The target is an ACT domain-containing protein from Bryobacterales, and the sequence here may be just one domain of it. The site addressed by our binder, an antibody Fv, spans strands, loops and a little helix, mixing charged side chains with hydrophobic patches.

Target sequence: MTFLKNDDVPGVIGHVGGVLGSSGINIANFSLGRNETRPAEDLPYEAVSVVETDQCVPDPVLVELLKNQAIKMARPVEFL

Starting Fv: VH: EVQLQQSGAELVKPGASVKLSCTASGFTHKYALMHWVKQRPEQGLEWIGRILPYSGKTKYDPKFQGKATITADTSSNSAYLQLSSLTSEDTAVYYCSRSTGHRTGFYWGQGTLVTVSA VL: DIQMTQSPSSLSASLGGKVTITCKASQDIDDDVAWYQHKPGKGPRLLIHYSDFRYPGIPSRFSGSGSGRDYSFSISNLEPEDIATYYCLQHRAGPTFGGGTKLEIK

Folding the sequences together gives this model.
Amino acid sequence: MTFLKNDDVPGVIGHVGGVLGSSGINIANFSLGRNETRPAEDLPYEAVSVVETDQCVPDPVLVELLKNQAIKMARPVEFL
Amino acid sequence: EVQLQQSGAELVKPGASVKLSCTASGFTHKYALMHWVKQRPEQGLEWIGRILPYSGKTKYDPKFQGKATITADTSSNSAYLQLSSLTSEDTAVYYCSRSTGHRTGFYWGQGTLVTVSA
Amino acid sequence: DIQMTQSPSSLSASLGGKVTITCKASQDIDDDVAWYQHKPGKGPRLLIHYSDFRYPGIPSRFSGSGSGRDYSFSISNLEPEDIATYYCLQHRAGPTFGGGTKLEIK
Repeated sequence: MTFLKNDDVPGVIGHVGGVLGSSGINIANFSLGRNETRPAEDLPYEAVSVVETDQCVPDPVLVELLKNQAIKMARPVEFL
Repeated sequence: EVQLQQSGAELVKPGASVKLSCTASGFTHKYALMHWVKQRPEQGLEWIGRILPYSGKTKYDPKFQGKATITADTSSNSAYLQLSSLTSEDTAVYYCSRSTGHRTGFYWGQGTLVTVSA
Repeated sequence: DIQMTQSPSSLSASLGGKVTITCKASQDIDDDVAWYQHKPGKGPRLLIHYSDFRYPGIPSRFSGSGSGRDYSFSISNLEPEDIATYYCLQHRAGPTFGGGTKLEIK
């Protein structure tokens, strides 16, 4: 499972799908939770995204995800 | 990759005004912000303010209200910092910094030295 | 306005050693803190944000922790290139920097 912190702006989901797909990684589930309020009137909502994949996302792929400026954090999350 | 190029060093007289530029290259985003940061000699970093070029809306630290004016030109991917009524207190290195959303400091320019001297 | 109190203002340490720098916010900032390295003649370099998330390309000997108002930044296995001034920055409300910590390696 991969945890993202991102701006809720157009193109983020497409970028995630494109990067993971190009790396041969299937997405089992994609969940996005938007913060209830904006950081400021003229700025996008911040969001948390959880991406479930059939396989672990390697560090080089996480780095590729972060090349989209709207994605601020990407890290693996362990199942308990 | 975003790269930021700042205008060259300035030597200016007290009481004058100066306008510094910062140009972004590489992919840019509708919600990309440009921030300006000041560092006086032997001093720490101070946030001046920011602009959202898409809307033209600005926000300033209260200490820089009336001193600094931040503008942008979306057609050239540039932001500007104008400093007015210059004094010796305005002698500093000025950095631009780019982010998306409200967070600062993902990409930084090389800095522009402004020297205010009689 | 959120004040960031950074300690210490200067540090001297040995190669291969470990240093820890702290920042205390005047109010809860919910992990909205970043840590920067700044060397003369260059722009600041982002090391860590969200309290503990190392930015891509930053060596693992840099680390961060903390929550609420109290945040820490550490450098282990000190190397000569770590000579710099380090700053915390809060993003929660009208960003403000800590006062900085000058690191010297002897």

Numbering runs sequentially along each chain and follows no antibody scheme. Binder residues are marked heavy-chain or light-chain, and unmarked residues belong to the target. Every structure and change in binding here is computed, not measured. Each trial is compared with the parent sequence, meaning the best design so far.

Problem: If the binder carries heavy-chain T to G at position 100, does binding get stronger?

Solution: No, it is predicted to weaken. This CDR-H3 threonine hydrogen-bonds to K72 and the backbone of Q69, whereas glycine only grazes D7 and Q69. Removing the whole side chain may leave the loop too flexible and poorly packed. The parent sequence stands.

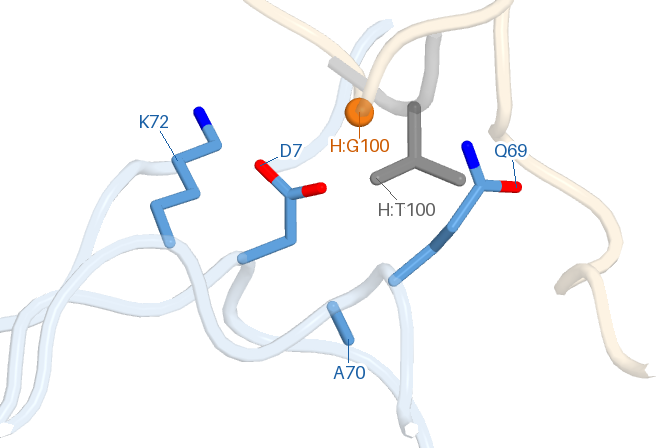
Heavy-chain T to G at position 100, with the old side chain gray, the new residue orange, and target D7, Q69 and K72 blue. Only one of the repeated predictions is pictured each time, with dashes for its possible hydrogen bonds; the text goes by what most predictions agree on, which may be fewer bonds.

Problem: Is heavy-chain L to K at position 52 worth synthesizing for tighter binding?

Solution: No, it is expected to bind worse. In CDR-H2, leucine rests against D42, while lysine forms a salt bridge and a hydrogen bond with it. However, heavy-chain Y31 loses P44, and heavy-chain H102 loses P39 and E46. Those losses may outweigh the new charge pair, and leucine stays.

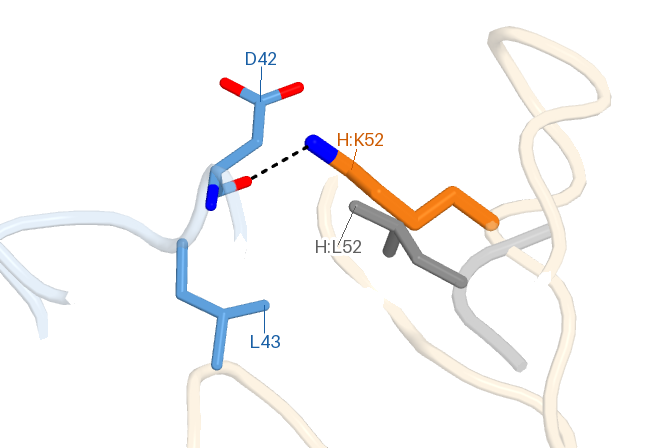
Heavy-chain L to K at position 52, beside target D42 and L43.

Problem: Would light-chain Y to F at position 50 make binding worse or better?

Solution: Neither, by prediction. Both rings lie against K5, K72 and M73 from CDR-L2, suggesting that the hydroxyl adds little. The parent sequence is unchanged.

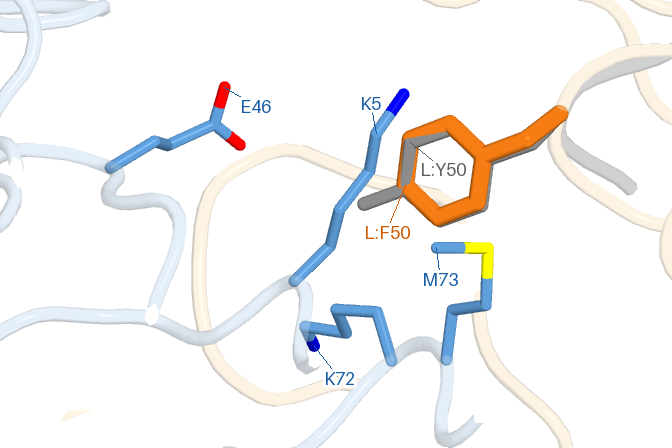
Light-chain Y to F at position 50, with target K5, K72 and M73.

Problem: With heavy-chain H to Y at position 29, L to N at position 52 and R to S at position 103, does binding strengthen?

Solution: Yes, predicted binding strengthens. In CDR-H1, histidine touches V9, whereas tyrosine hydrogen-bonds to D7 and lies against Q69 and A70. Asparagine trades leucine's packing for a hydrogen bond to the D42 backbone. In CDR-H3, serine gives up arginine's salt bridge with E46 and touches K72. The new hydrogen bonds may suit these polar loops, though no replacement can be credited alone. All three enter the parent sequence.

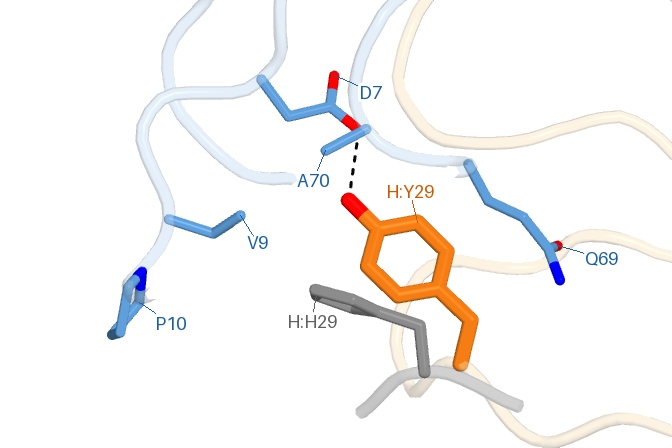
Heavy-chain H to Y at position 29, among target D7, V9, Q69 and A70.

Problem: Is it worth making heavy-chain F to S at position 27, Y to L at position 31 and S to D at position 103, with light-chain P to G at position 56?

Solution: No, modelled binding is worse. Aspartate pairs with K72, but serine keeps little of phenylalanine's contact with Q69, leucine lacks tyrosine's reach to D42 and L43, and glycine loses proline's packing against V63 and L66. Lost packing plausibly outweighs the salt bridge, and none is kept.

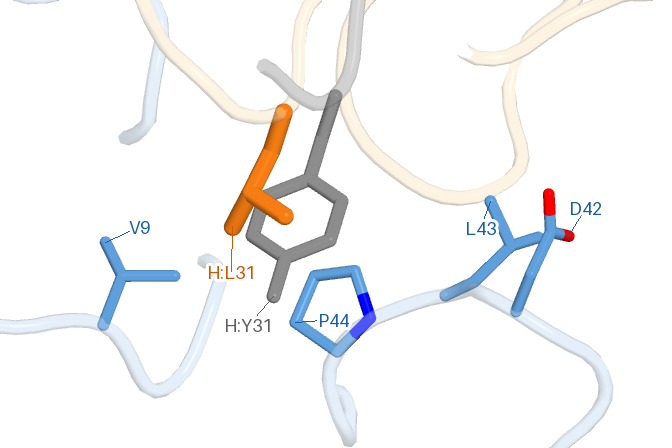
Heavy-chain Y to L at position 31, near target V9, D42, L43 and P44.

Problem: Would heavy-chain Y to D at position 29 and T to K at position 100, with light-chain D to N at position 52, help or hurt?

Solution: They are predicted to hurt greatly. In the parent sequence, the tyrosine hydrogen-bonds to D7, the threonine to Q69 and K72, and the aspartate pairs with R75. The variant cannot be placed reliably, so charge repulsion near D7 and K72 is only a possible cause. We discard it.

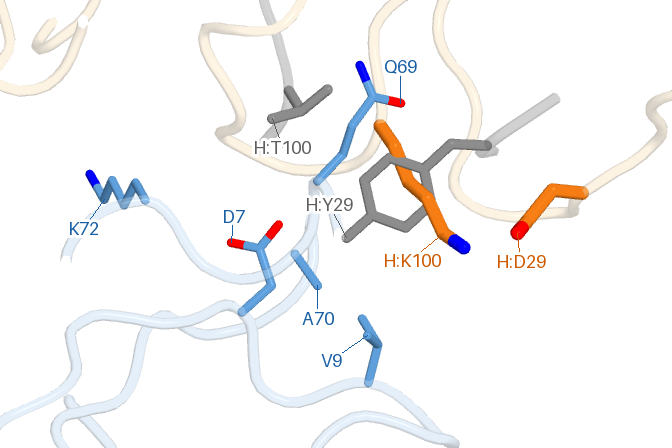
Heavy-chain T to K at position 100 and Y to D at position 29, with target D7, Q69 and K72.

Problem: Does binding tighten with heavy-chain F to R at position 27, S to L at position 55 and G to S at position 101?

Solution: No, computed binding stays about the same. Arginine meets Q69 through its own backbone in place of ring packing, and leucine turns a hydrogen bond with D42 into packing. Where glycine makes little contact, serine hydrogen-bonds to D7 and K72, but heavy-chain T100 loses its side-chain hydrogen bonds. Gains and losses may cancel, and the parent sequence stands.

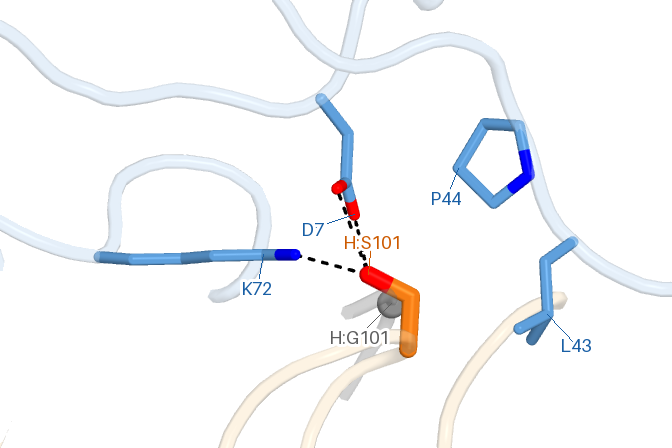
Heavy-chain G to S at position 101, near target D7, P44 and K72.

Problem: If the goal is tighter binding, is light-chain F to G at position 53 worth synthesizing?

Solution: No, it is predicted to bind far worse. This CDR-L2 ring lies across L66, M73, A74 and R75, and without it no dependable bound arrangement emerges. Covering this largely hydrophobic patch probably anchors the light chain. Phenylalanine stays.

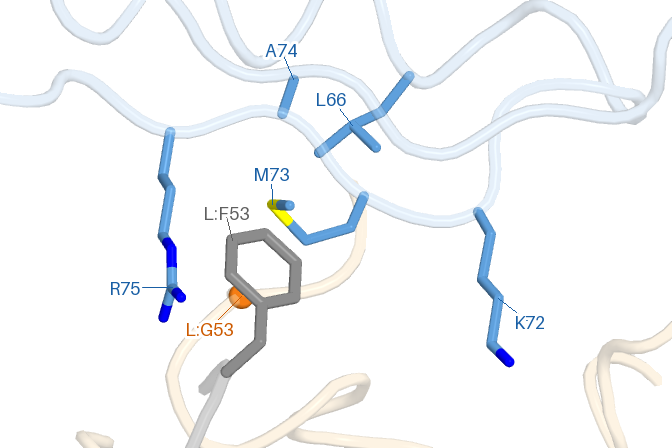
Light-chain F to G at position 53, with target L66, M73, A74 and R75.

Problem: Is binding better or worse with heavy-chain F to N at position 27, N to Q at position 52, K to R at position 57 and G to R at position 101?

Solution: Worse, in the prediction. The first three keep contact with Q69, D42 and E41, respectively, and the arginine replacing glycine gains a salt bridge with D7. Yet heavy-chain R50 loses its salt bridge with D42, heavy-chain T100 its hydrogen bond to Q69, and heavy-chain H102 its contact with P39. Added bulk may displace these neighbours. Nothing is carried forward.

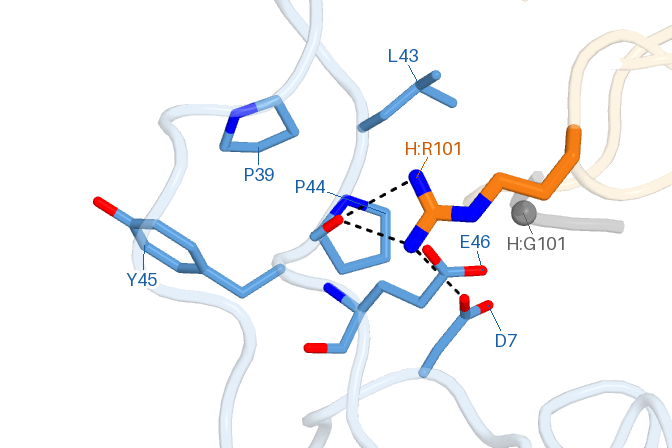
Heavy-chain G to R at position 101, with the old binder laid onto the new pose, near target D7, P44 and E46.

Problem: If the binder carries heavy-chain T to L at position 100 and H to P at position 102, plus light-chain D to L at position 52 and P to L at position 56, does binding strengthen?

Solution: No, it is expected to weaken sharply, and no trustworthy complex emerges. The replacements remove threonine's hydroxyl by Q69 and K72, histidine's hydrogen bond to the P44 backbone, aspartate's charge by R75, and the proline against V63 and L66. Nonpolar side chains probably serve the polar partners badly, though the causes cannot be separated. We keep the parent sequence.

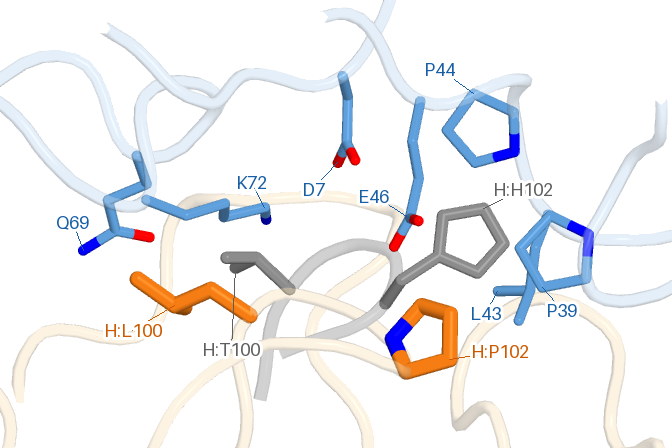
Heavy-chain H to P at position 102 and T to L at position 100, with target P44, E46, Q69 and K72.

Problem: Does light-chain F to E at position 53 merit synthesis as a tighter binder?

Solution: No, its predicted binding is far worse. Glutamate forms a salt bridge with R75 but loses the ring's contacts with L66 and A74, and light-chain H49 lets go of K72. A charge pair seems a poor substitute for hydrophobic cover here, and phenylalanine remains.

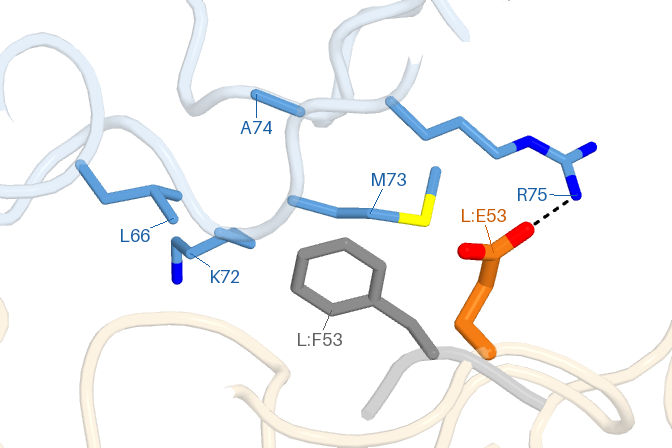
Light-chain F to E at position 53, with target L66, K72, A74 and R75.

Problem: Would light-chain Y to I at position 50 make the binder worse or better?

Solution: Better, as modelled. Tyrosine touches K5 and K72, while isoleucine keeps only K5. Meanwhile, heavy-chain F106 settles against K72, and heavy-chain H102 leaves P39 to hydrogen-bond with R38. The local contacts do not explain the gain, but a smaller side chain may let CDR-H3 sit better. Isoleucine joins the parent sequence.

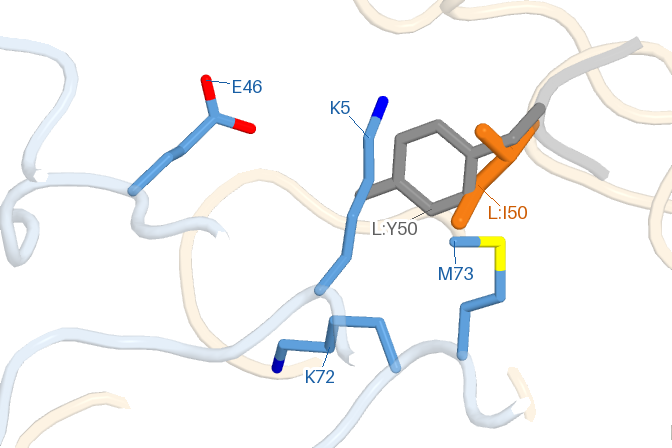
Light-chain Y to I at position 50, near target K5, K72 and M73.

Problem: With heavy-chain T to A at position 100, does binding get stronger?

Solution: No, it is predicted to stay about the same. Alanine rests against Q69 without threonine's hydrogen bonds to Q69 and K72. Set beside the glycine trial, this suggests that having a small side chain matters more than having a hydroxyl. The parent sequence keeps threonine.

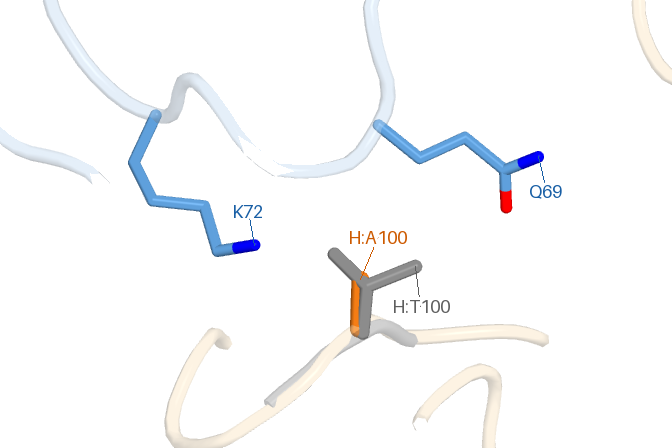
Heavy-chain T to A at position 100, beside target Q69 and K72.

Problem: Is it worth synthesizing heavy-chain L to Y at position 33, K to I at position 57 and T to A at position 100, with light-chain H to Y at position 91?

Solution: Yes, probably, since computed binding improves. The CDR-H1 tyrosine keeps leucine's contact with L43 and adds a hydrogen bond to D42, as do the unchanged heavy-chain N52 and S55. Isoleucine retains lysine's packing against D42 but leaves E41. Alanine keeps only the backbone hydrogen bond to K72, and the CDR-L3 tyrosine loses histidine's backbone link to R38. The donors gathered around D42 may explain the gain, despite its lost salt bridge with heavy-chain R50, but the credit belongs to the set. All four are carried forward.

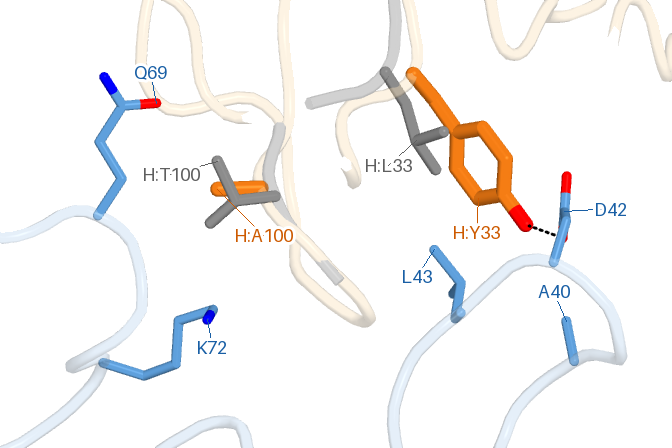
Heavy-chain T to A at position 100 and L to Y at position 33, with target D42, L43, Q69 and K72.

Problem: Would light-chain I to F at position 50 help or hurt binding?

Solution: It is predicted to hurt. Phenylalanine keeps isoleucine's present contact with K72 and adds K5, so the contacts offer no explanation. Isoleucine outperforms both aromatic residues, suggesting that a ring fits less well here, and it stays.

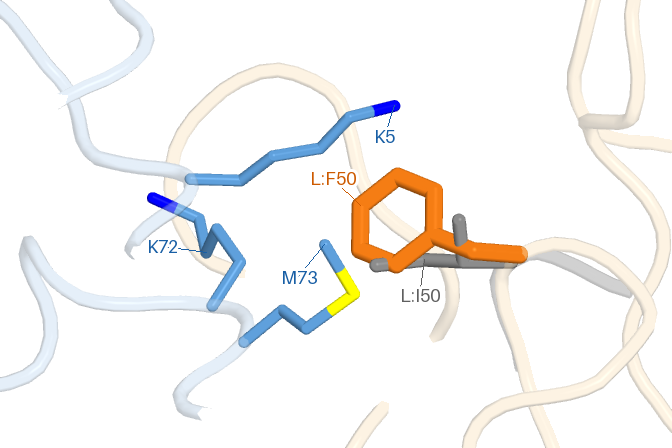
Light-chain I to F at position 50, near target K5, K72 and M73.

Problem: Does binding strengthen with heavy-chain F to K at position 27, Y to F at position 31, S to T at position 55 and S to R at position 103?

Solution: No, modelled binding is much weaker. Lysine loses the backbone hydrogen bond to Q69, and threonine loses serine's bond to D42, while the new phenylalanine preserves packing against V9, L43 and P44. Arginine pairs with E46 and touches K72, but heavy-chain F106 and light-chain I50 both leave K72, perhaps crowded out. The set is dropped.

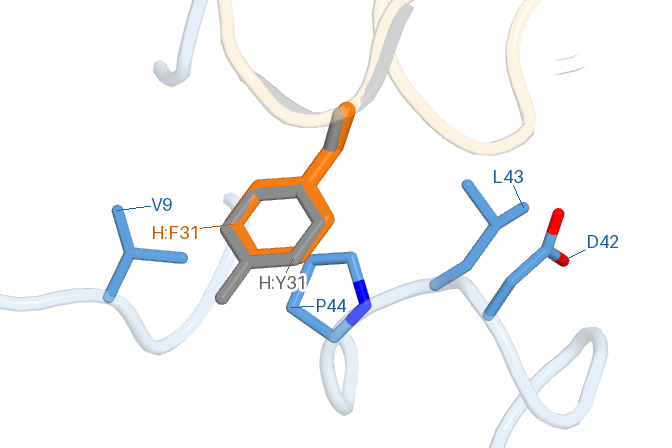
Heavy-chain Y to F at position 31, with target V9, L43 and P44.

Problem: For tighter binding, should we make heavy-chain Y to F at position 33, N to I at position 52 and F to Y at position 106, with light-chain I to A at position 50?

Solution: No, it is expected to bind far worse. The first two replacements remove hydrogen bonds to D42, and heavy-chain S55 and I57 lose that residue too. The other two give up packing against K72. Loosening both regions together probably accounts for the drop, and the parent sequence stands.

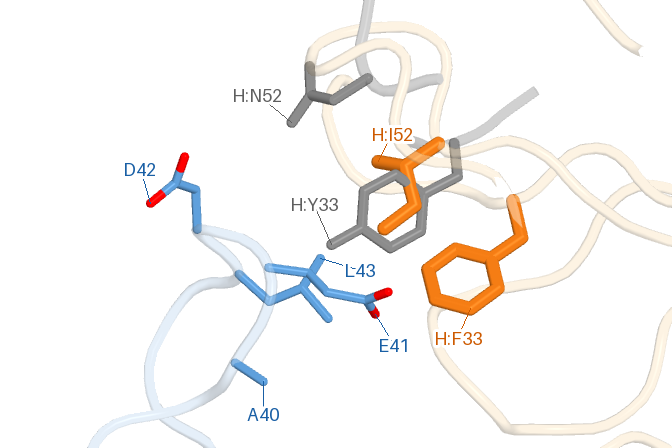
Heavy-chain Y to F at position 33 and N to I at position 52, near target E41, D42 and L43.

Problem: Would heavy-chain I to K at position 57 and G to N at position 101, with light-chain H to D at position 49, make binding worse or better?

Solution: Far worse, by prediction. Lysine still touches D42, and asparagine adds hydrogen bonds to the A40 and P44 backbones and to K72. However, the framework histidine lies against K72 and hydrogen-bonds to its backbone, whereas aspartate makes no lasting contact despite its complementary charge. Heavy-chain A100 and F106 also lose their hold on K72, which may compound the damage. None is kept.

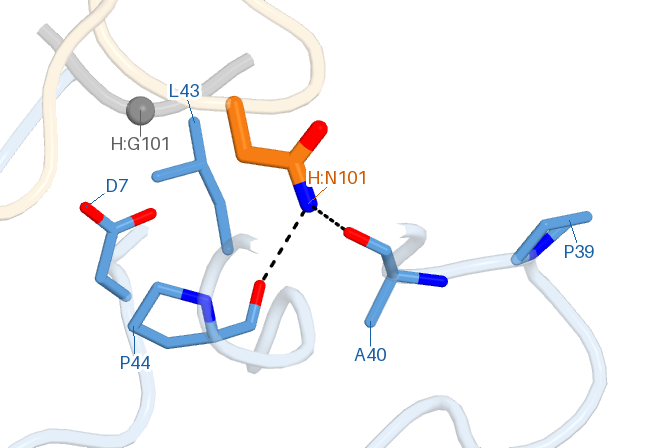
Heavy-chain G to N at position 101, among target A40, L43 and P44.

The best design comes from trial 14 and is predicted to bind far better than the start, with a confidently modelled interface. Its heavy-chain replacements are H to Y at position 29, L to Y at position 33, L to N at position 52, K to I at position 57, T to A at position 100 and R to S at position 103. Its light-chain replacements are Y to I at position 50 and H to Y at position 91.

Final Fv: VH: EVQLQQSGAELVKPGASVKLSCTASGFTYKYAYMHWVKQRPEQGLEWIGRINPYSGITKYDPKFQGKATITADTSSNSAYLQLSSLTSEDTAVYYCSRSAGHSTGFYWGQGTLVTVSA VL: DIQMTQSPSSLSASLGGKVTITCKASQDIDDDVAWYQHKPGKGPRLLIHISDFRYPGIPSRFSGSGSGRDYSFSISNLEPEDIATYYCLQYRAGPTFGGGTKLEIK

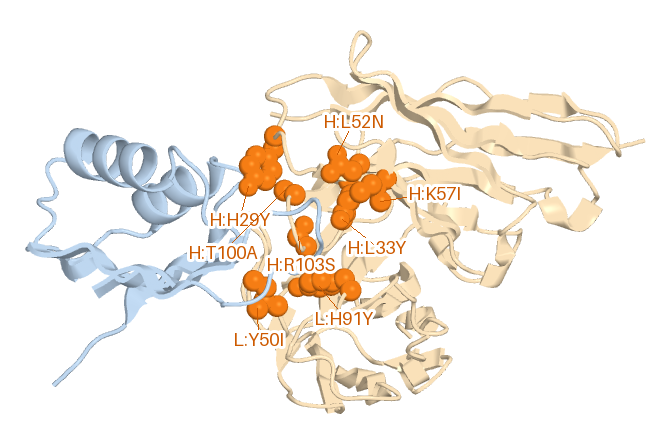
The final complex, with the target pale blue, the binder pale orange, and side chains that differ from the start as orange spheres.

What, then, does this target want? The predictions most clearly favor a hydrophobic ring at light-chain position 53, covering L66, M73, A74 and R75, and isoleucine over an aromatic at light-chain position 50. They favor threonine or alanine at heavy-chain position 100. On the less direct evidence of grouped replacements, they favor neutral hydrogen-bond donors around D42 (heavy-chain Y33, N52 and S55), heavy-chain Y29 between D7 and Q69, light-chain D52 opposite R75, and light-chain H49 and heavy-chain F106 against K72.

They disfavor glycine or glutamate at light-chain position 53, glycine at heavy-chain position 100, and new salt bridges that come at the expense of existing packing and hydrogen bonds.